The target was bacterial 2-amino-4-hydroxy-6-hydroxymethyldihydropteridine pyrophosphokinase.

Target sequence: MKTVWVGLGANLGDRAAGLAAGLAHLAAGGVTVTAVSSLYRTEPVGGPPQPPYLNAAAGLRTRLKPRELLALIQSAEAAAGRRPAERNAPRPLDIDILLFGRDVVAEPDLIIPHPGMAQRRFVLVPLVEIAPAARHPVLGRTVTQLLAACGDRHAVEWYCKWPGLPL

Starting minibinder sequence: QPGRERYLRRGFTRRSAVRLVELVLEAEFRKDPSLERKAKRIAAGGTEAARRRSYKLIIKEMKKSELGRRMLRYAKNILRNV

The predicted pose of the binder on its target:
Amino acid sequence: MKTVWVGLGANLGDRAAGLAAGLAHLAAGGVTVTAVSSLYRTEPVGGPPQPPYLNAAAGLRTRLKPRELLALIQSAEAAAGRRPAERNAPRPLDIDILLFGRDVVAEPDLIIPHPGMAQRRFVLVPLVEIAPAARHPVLGRTVTQLLAACGDRHAVEWYCKWPGLPL
Amino acid sequence: QPGRERYLRRGFTRRSAVRLVELVLEAEFRKDPSLERKAKRIAAGGTEAARRRSYKLIIKEMKKSELGRRMLRYAKNILRNV
Repeated sequence: MKTVWVGLGANLGDRAAGLAAGLAHLAAGGVTVTAVSSLYRTEPVGGPPQPPYLNAAAGLRTRLKPRELLALIQSAEAAAGRRPAERNAPRPLDIDILLFGRDVVAEPDLIIPHPGMAQRRFVLVPLVEIAPAARHPVLGRTVTQLLAACGDRHAVEWYCKWPGLPL
Repeated sequence: QPGRERYLRRGFTRRSAVRLVELVLEAEFRKDPSLERKAKRIAAGGTEAARRRSYKLIIKEMKKSELGRRMLRYAKNILRNV
């Protein structure tokens, strides 16, 4: 069983409900959700003008292999209405594998650690809230150290706690 | 180019990928003080050519182990996705 850290984002529809439904989809697929961050409002980067994102991070525990988890993530994104033909369009749900234990995966369509994570405040700010000591197995740094060294200056604003986890 | 869209979103560029590859190489030479010293001597001229020579040394050293070869493949796949 491995600890996995994922980043989540949505900038279409009821964004918080979309994030919650995404995690529920993963849990129904046999993944245990062990931690959730607060929600952060972030500016879109790249592509056409579009609404602000809500971004968050989550911790998972799973026996799934990385490609099996990616397939489950893709089904969660499809269930939320993701269309593969829409490049840079607003998104009802994105889930990215950030870290998968200490694994280094180097496949054309599956790259772990996530190649953008060390350079994105919208990833690192939510992640540091729940996993400050997690280590990037390639860069040899903790999430705290990655955030301190990050040159990204895009706005990341605390929005609210992950809403309503009464379950 | 399957899967490129997933890793190119939210402003990930060729510049971002090159920077990540540089960070991978820097992390590798921090693991070995003698390699770090040699790489720093080679790069001491401060030119891009000197930096490239120091990176060639690090890459040569990484090719000697299975872990190092995997990390080089990681870096290469990142560059291919941009």

All structures and outcomes described here were predicted by a structural model, and none was verified by measurement.

The R6F mutant was predicted to bind the target less avidly than the running best, at this point the starting design. In the binder's first helix, R6 had formed salt bridges with target E77 and D96, donated a hydrogen bond to the backbone of I95 and rested against L70. Phenylalanine could supply neither the charge nor the hydrogen bond, and its ring settled against target H114 and P115 instead. The neighboring binder residue Y7 also lost its contacts with target L110 and H114 and its hydrogen bond to the I111 backbone. The new ring contacts apparently did not cover these losses, and R6 stayed.

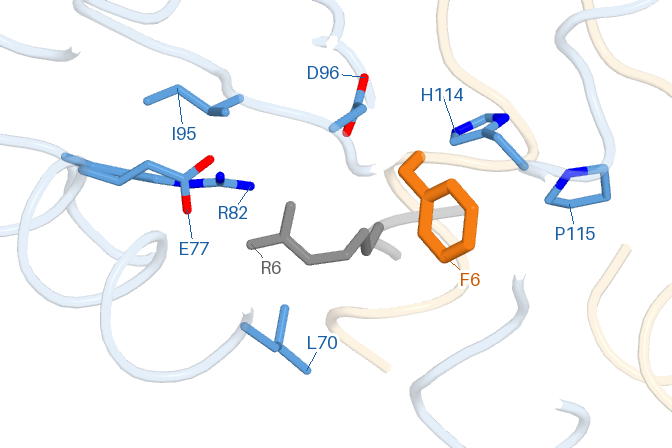
R6F, with the old side chain in gray, the new one in orange, and target residues including E77, D96, H114 and P115 in blue. These views use one predicted model apiece and draw its polar contacts as dashes; a bond that most other predictions lack is treated as absent in the text.

Swapping in G3Y/R70M/R73S/Y74N was predicted to leave a far weaker binder. Before the swaps, binder G3 had only grazed target D109, while R70 and R73 in the fifth helix had lain against target V104 and A106, respectively. Binder Y74 had nestled among target V104, I111, P113 and V138 and hydrogen-bonded to the P113 backbone. The mutant could not be placed reliably on the target. Replacing that well-surrounded ring with a small polar side chain was a plausible cause, although the four swaps could not be judged separately. None was kept.

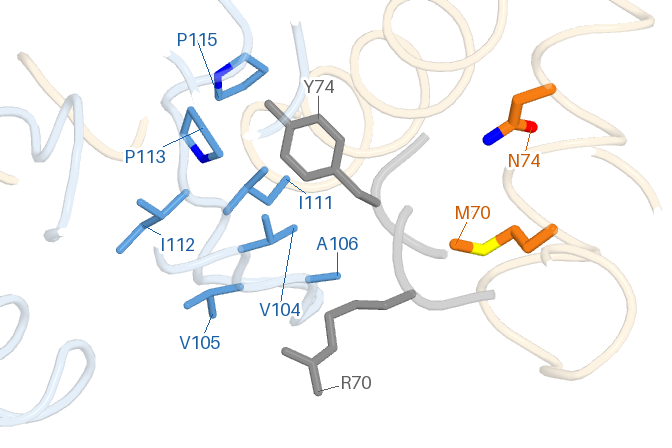
Y74N and R70M, laid onto the earlier design's pose, near target residues including V104, I111 and P113.

When it came to A27I, predicted binding got worse. Binder A27, in the second helix, had set its methyl group against target L139, and with isoleucine there the model found no dependable binding arrangement. Isoleucine branches close to the backbone and needs much more room than alanine, so the spot may have been too tight for it, even with a hydrophobic partner opposite. The running best kept its alanine.

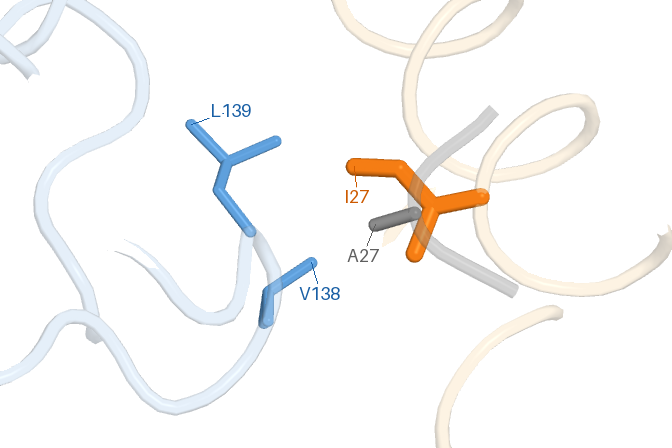
A27I beside target V138 and L139.

The model's read on L20A was a probable large gain in affinity. Binder L20, also in the second helix, had pressed against target P115, whereas alanine only brushed P115 and Q119. Other contacts shifted in the fifth helix: binder N77 gained contacts with target E107 and I111, and binder R70 traded its packing against target V104 for a hydrogen bond to that residue's backbone. This suggested that the leucine had been in the way, and that trimming it let the binder seat itself better. L20A was carried forward as the running best.

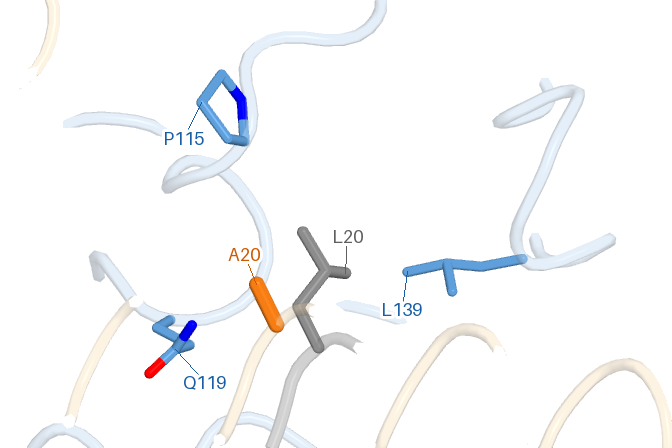
L20A with target P115, Q119 and L139.

For binding to the target, R30F was computed to be strongly unfavorable. Binder R30 had hydrogen-bonded to the backbone of target L139, while lying close to the positive charge of target R141. Phenylalanine removed that possible repulsion, but it also gave up the hydrogen bond and made only glancing contact with R141. The bond seemed to be worth more than relief from the like charge, and the swap was dropped.

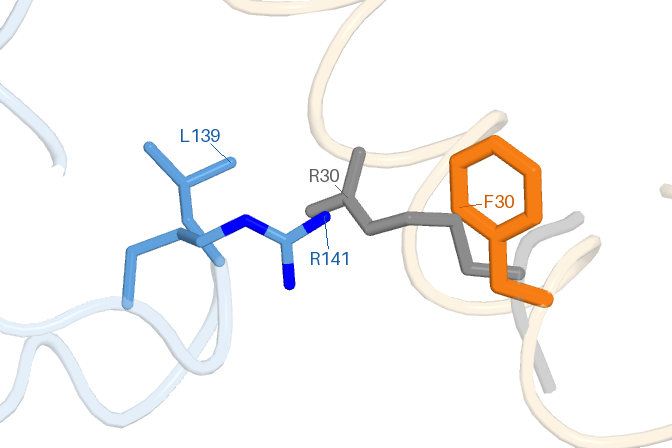
R30F next to target L139 and R141.

With A20M, predicted binding went down. Where the binder's alanine had lightly touched target P115 and Q119, methionine reached over to L139. Binder I78 gained contact with target I111, and binder R70 went back to leaning on target V104 without the backbone hydrogen bond. Both leucine and methionine had now fared worse than alanine, which pointed to a preference for a small side chain even when a larger one could find something to touch. A20 remained.

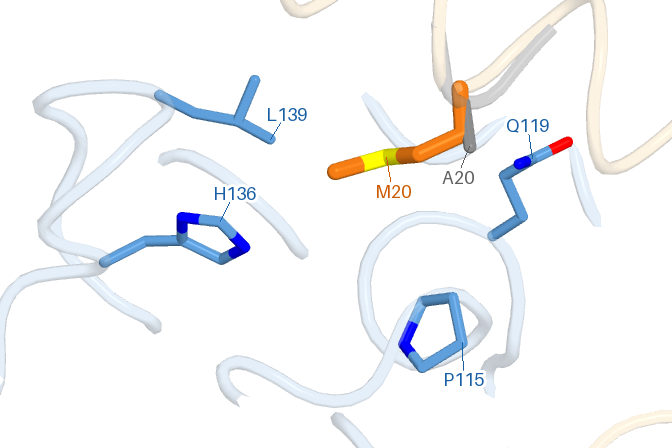
A20M among target P115, Q119, H136 and L139.

The N81I mutant was expected to bind the target more avidly than the running best. Near the end of the binder's fifth helix, N81 had hydrogen-bonded to the backbone of target P108 and touched I111. Isoleucine gave up the bond but lay against both I111 and P115, and binder R30 picked up a contact with target R141. Those isoleucine and proline side chains give the target a nonpolar patch, and covering it probably paid better than a hydrogen bond for which water could compete. N81I joined L20A in the running best.

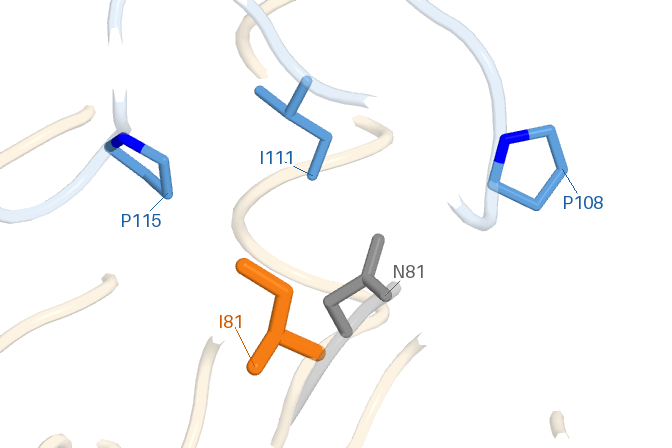
N81I with target P108, I111 and P115.

Swapping in N77A was predicted to leave an about equally good binder. Binder N77 had hydrogen-bonded to the backbone of target A106 and contacted E107 and I111, while alanine simply sat against A106 and I111. Elsewhere, the backbone of binder R10 gained a hydrogen bond to target R120, and binder R73 lost touch with target A106. The gains and losses appeared to cancel, suggesting that the amide was dispensable. The running best did not change.

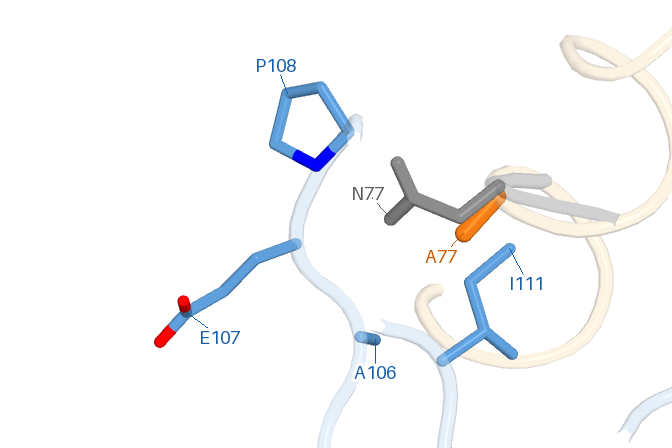
N77A alongside target A106, E107, P108 and I111.

As for R19N/A49S/M71I/I78V, modelled binding got far worse. Binder R19 had rested on target Q119, M71 on target V104 and V138, and I78 on target P115, while binder A49 had no lasting contact. No trustworthy complex emerged for the mutant, so its contacts could not be compared. Three interface side chains had been shortened or reshaped together, and any of them might have loosened the fit. The whole set was discarded.

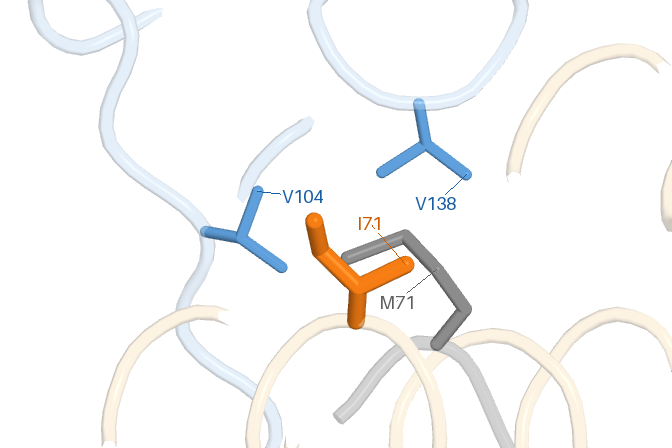
M71I with target V104 and V138.

The read on I81L was probably no real difference in predicted affinity. Leucine covered target I111 and P115 just as the binder's isoleucine had, although binder L8 lost a contact with target R87. The two side chains have the same size and differ in branching, so this patch seemed to care more about nonpolar bulk than exact shape. I81 stayed in the running best.

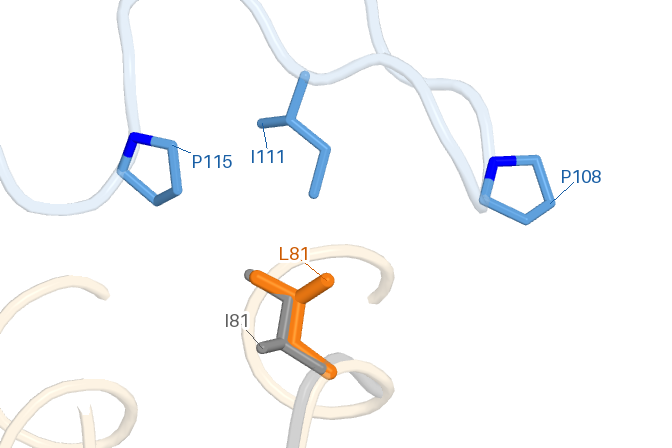
I81L near target P108, I111 and P115.

R6G came out as strongly unfavorable for predicted binding. With no side chain, binder position 6 lost its salt bridges to target E77 and D96, its hydrogen bond to I95 and its contact with L70, leaving only a faint touch on target R82. Binder Y7, R10 and R73 also lost contacts, with target H114, N88 and A106, respectively. Glycine may have loosened the first helix as well, but the loss shared with R6F suggested that this acidic site needed the arginine's charge and reach. R6 was retained.

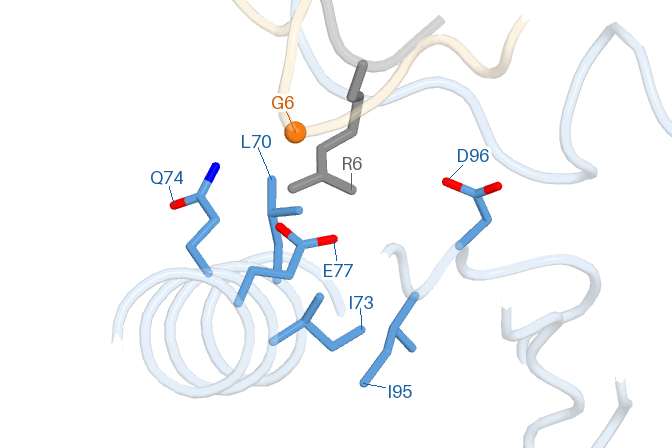
R6G with target residues including L70, E77, I95 and D96.

With F29A, computed binding went down sharply. Binder F29, in the second helix, had made no steady contact with the target, yet the mutant could not be positioned with any certainty. The interface contacts did not explain this result. An indirect effect on the binder's shape in this particular sequence was possible, and the mutant was set aside.

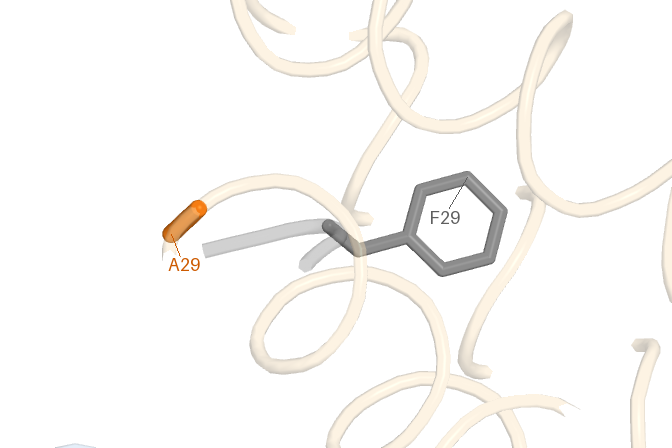
F29A laid onto the earlier design's pose, with no target residue close enough to be drawn.

The R4L/R30P/Y74F/I81Q mutant was predicted to bind far less avidly than the running best. Binder R4 had only skimmed target P108, but R30 and Y74 had hydrogen-bonded to the backbones of target L139 and P113, and binder I81 had covered target I111 and P115. The model gave no reliable placement for the mutant. In chemical terms, proline tends to disrupt a helix, phenylalanine lacks tyrosine's hydroxyl, and glutamine is a polar match for a nonpolar patch. Any of these could have contributed, and none of the swaps was adopted.

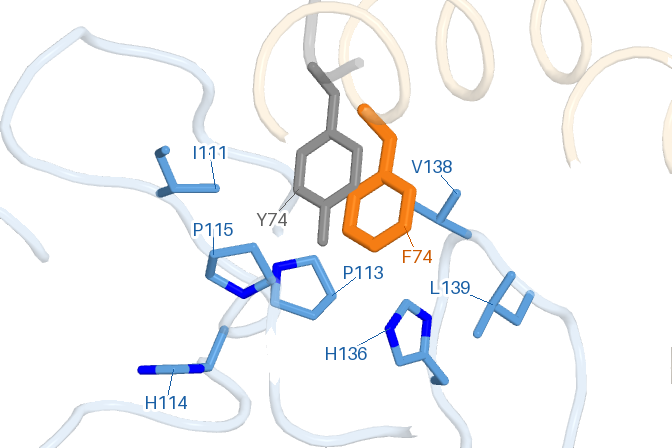
Y74F amid target residues including I111, P113, P115 and V138.

Swapping in G11E/F12Y/V24L/R30L was expected to leave a much weaker binder. In the binder's loop, G11 had made a backbone hydrogen bond to target N88, and F12 had lain over target P115 and G116. Binder V24 had met target V138, and binder R30 had engaged target L139 and R141. The mutant's position on the target was too uncertain to read new contacts. Losing the arginine echoed R30F, but a less flexible loop or crowding at positions 12 and 24 could also have mattered. The running best stood.

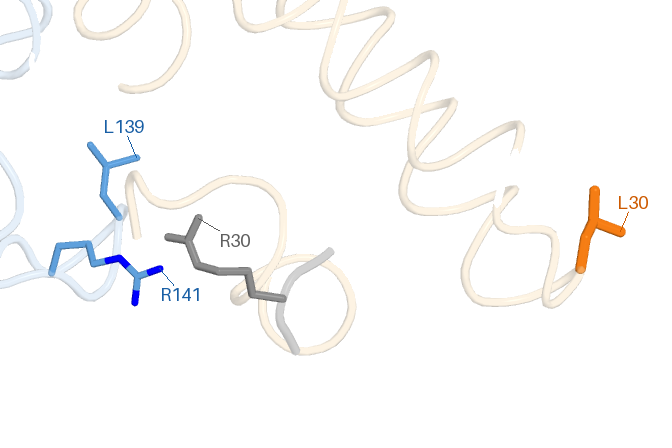
R30L, laid onto the earlier design's pose, beside target L139 and R141.

When it came to R19K/L23V/I78T/I81L, predicted binding got much worse. Binder K19 scarcely reached target Q119, on which the arginine had rested. Binder V23 and T78 preserved the contacts with target L139 and P115, respectively, while L81 touched target I111 but no longer P115. Hydrogen bonds from binder S16 to target Q119 and from binder R30 to target L139 disappeared, as did the R30 contact with target R141. New contacts from binder F12 to target R120 and binder R70 to target V104 apparently could not make up for a loosened second helix. No single swap could be blamed, and the set was dropped.

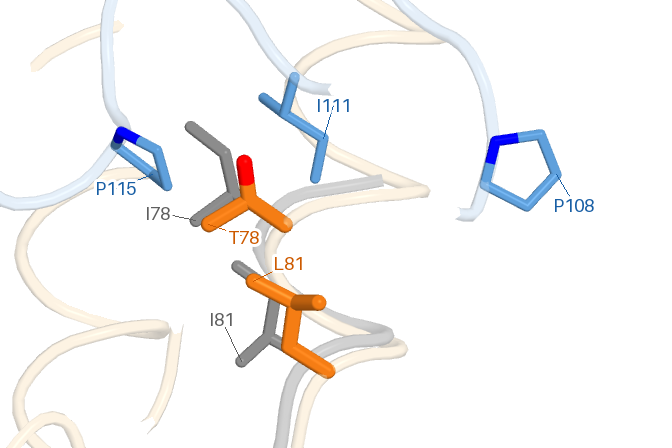
I81L and I78T with target P108, I111 and P115.

The model's read on R19N alone was a probable large loss in affinity. Binder R19 had lain against target Q119, and asparagine replaced that packing with a hydrogen bond to the same residue. Binder R30 also lost its contact with target R141. The arginine's long side chain seemed to offer something that a short polar one could not, even with a new bond. This swap may therefore have accounted for much of the loss in R19N/A49S/M71I/I78V. R19 was kept.

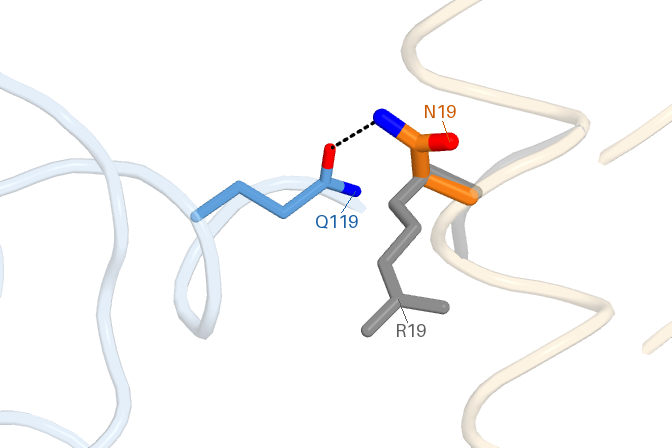
R19N beside target Q119.

For binding to the target, E28Y/F29A/N77A/I81L was computed to be favorable. Binder positions 28 and 29 had no lasting target contact before or after. Binder A77 rested on target A106 and I111 without the asparagine's hydrogen bond, and L81 maintained the contacts with target I111 and P115. Binder M71 and R73 lost touch with target V104 and A106, respectively, so the contacts offered no clear reason for the gain. Singly, N77A and I81L had been about neutral and F29A strongly harmful. Perhaps the new ring at position 28 compensated for the one removed next door, but E28Y was never tested alone. All four swaps entered the running best.

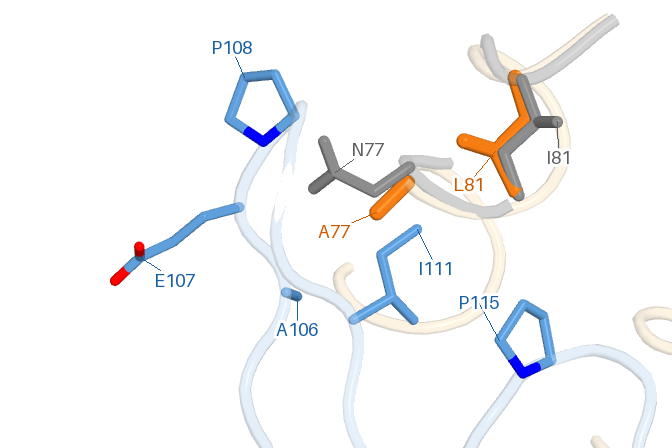
N77A and I81L with target A106, E107, P108, I111 and P115.

With L67K, predicted binding stayed about where it was. Neither leucine nor lysine at this position in the binder's fifth helix made steady contact with the target, which probably explained why adding a charge mattered so little. The swap was not carried forward.

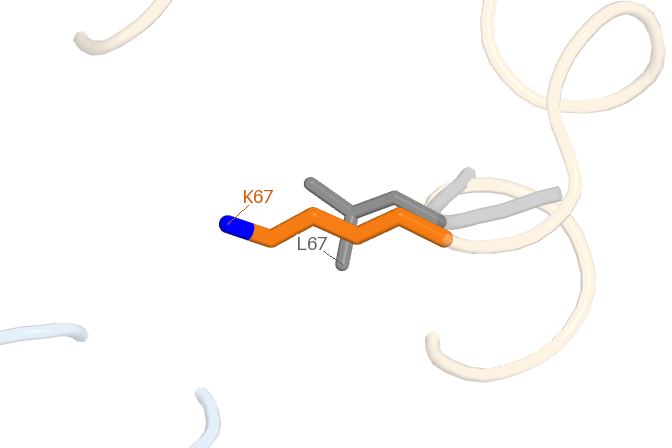
L67K, with no target residue near enough to be shown.

The best design overall was the starting sequence with L20A/E28Y/F29A/N77A/N81L, and it was predicted to bind far better than the start, through a confidently modelled interface.

Final sequence: QPGRERYLRRGFTRRSAVRAVELVLEAYARKDPSLERKAKRIAAGGTEAARRRSYKLIIKEMKKSELGRRMLRYAKAILRLV

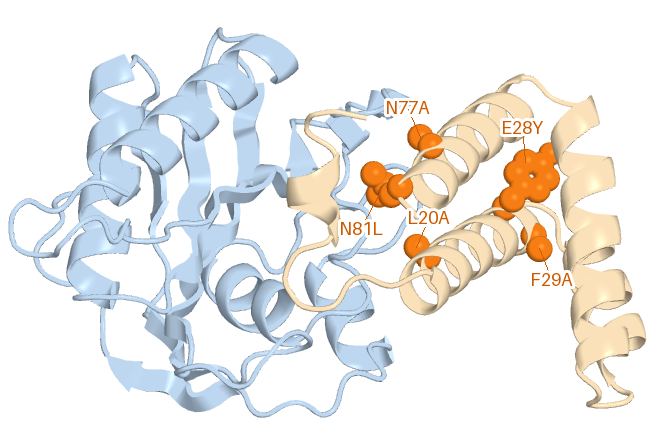
The whole final complex, with the target in pale blue, the binder in pale orange and the side chains that differ from the start as orange spheres.

Taken together, the predictions favored a binder that brought arginine to the target's acidic cluster, with binder R6 pairing with target E77 and D96, and binder R9 with those residues and D94. Nearby, binder R10 hydrogen-bonded to target T42, E43 and N55, while the rings of binder Y7 and F12 lay along the target stretch from L110 to G116. Of these binder positions, only R6 was tested by itself. The nonpolar surface around target I111, P113, P115 and V138 was met by binder M71, Y74, I78 and position 81, where isoleucine beat asparagine and leucine did about as well as isoleucine. Position 77 accepted either asparagine or alanine.

Along the binder's second helix, the predictions favored alanine at positions 20 and 27, close to target P115 and L139, and long arginines at 19 and 30 to reach target Q119 and the L139 backbone. They disfavored extra bulk at those alanines, every replacement tried for R6, R19 or R30, and both combinations that altered Y74. Removing binder F29 was disfavored on its own and was favored only in company with E28Y/N77A/I81L, so those four swaps were best treated as a set.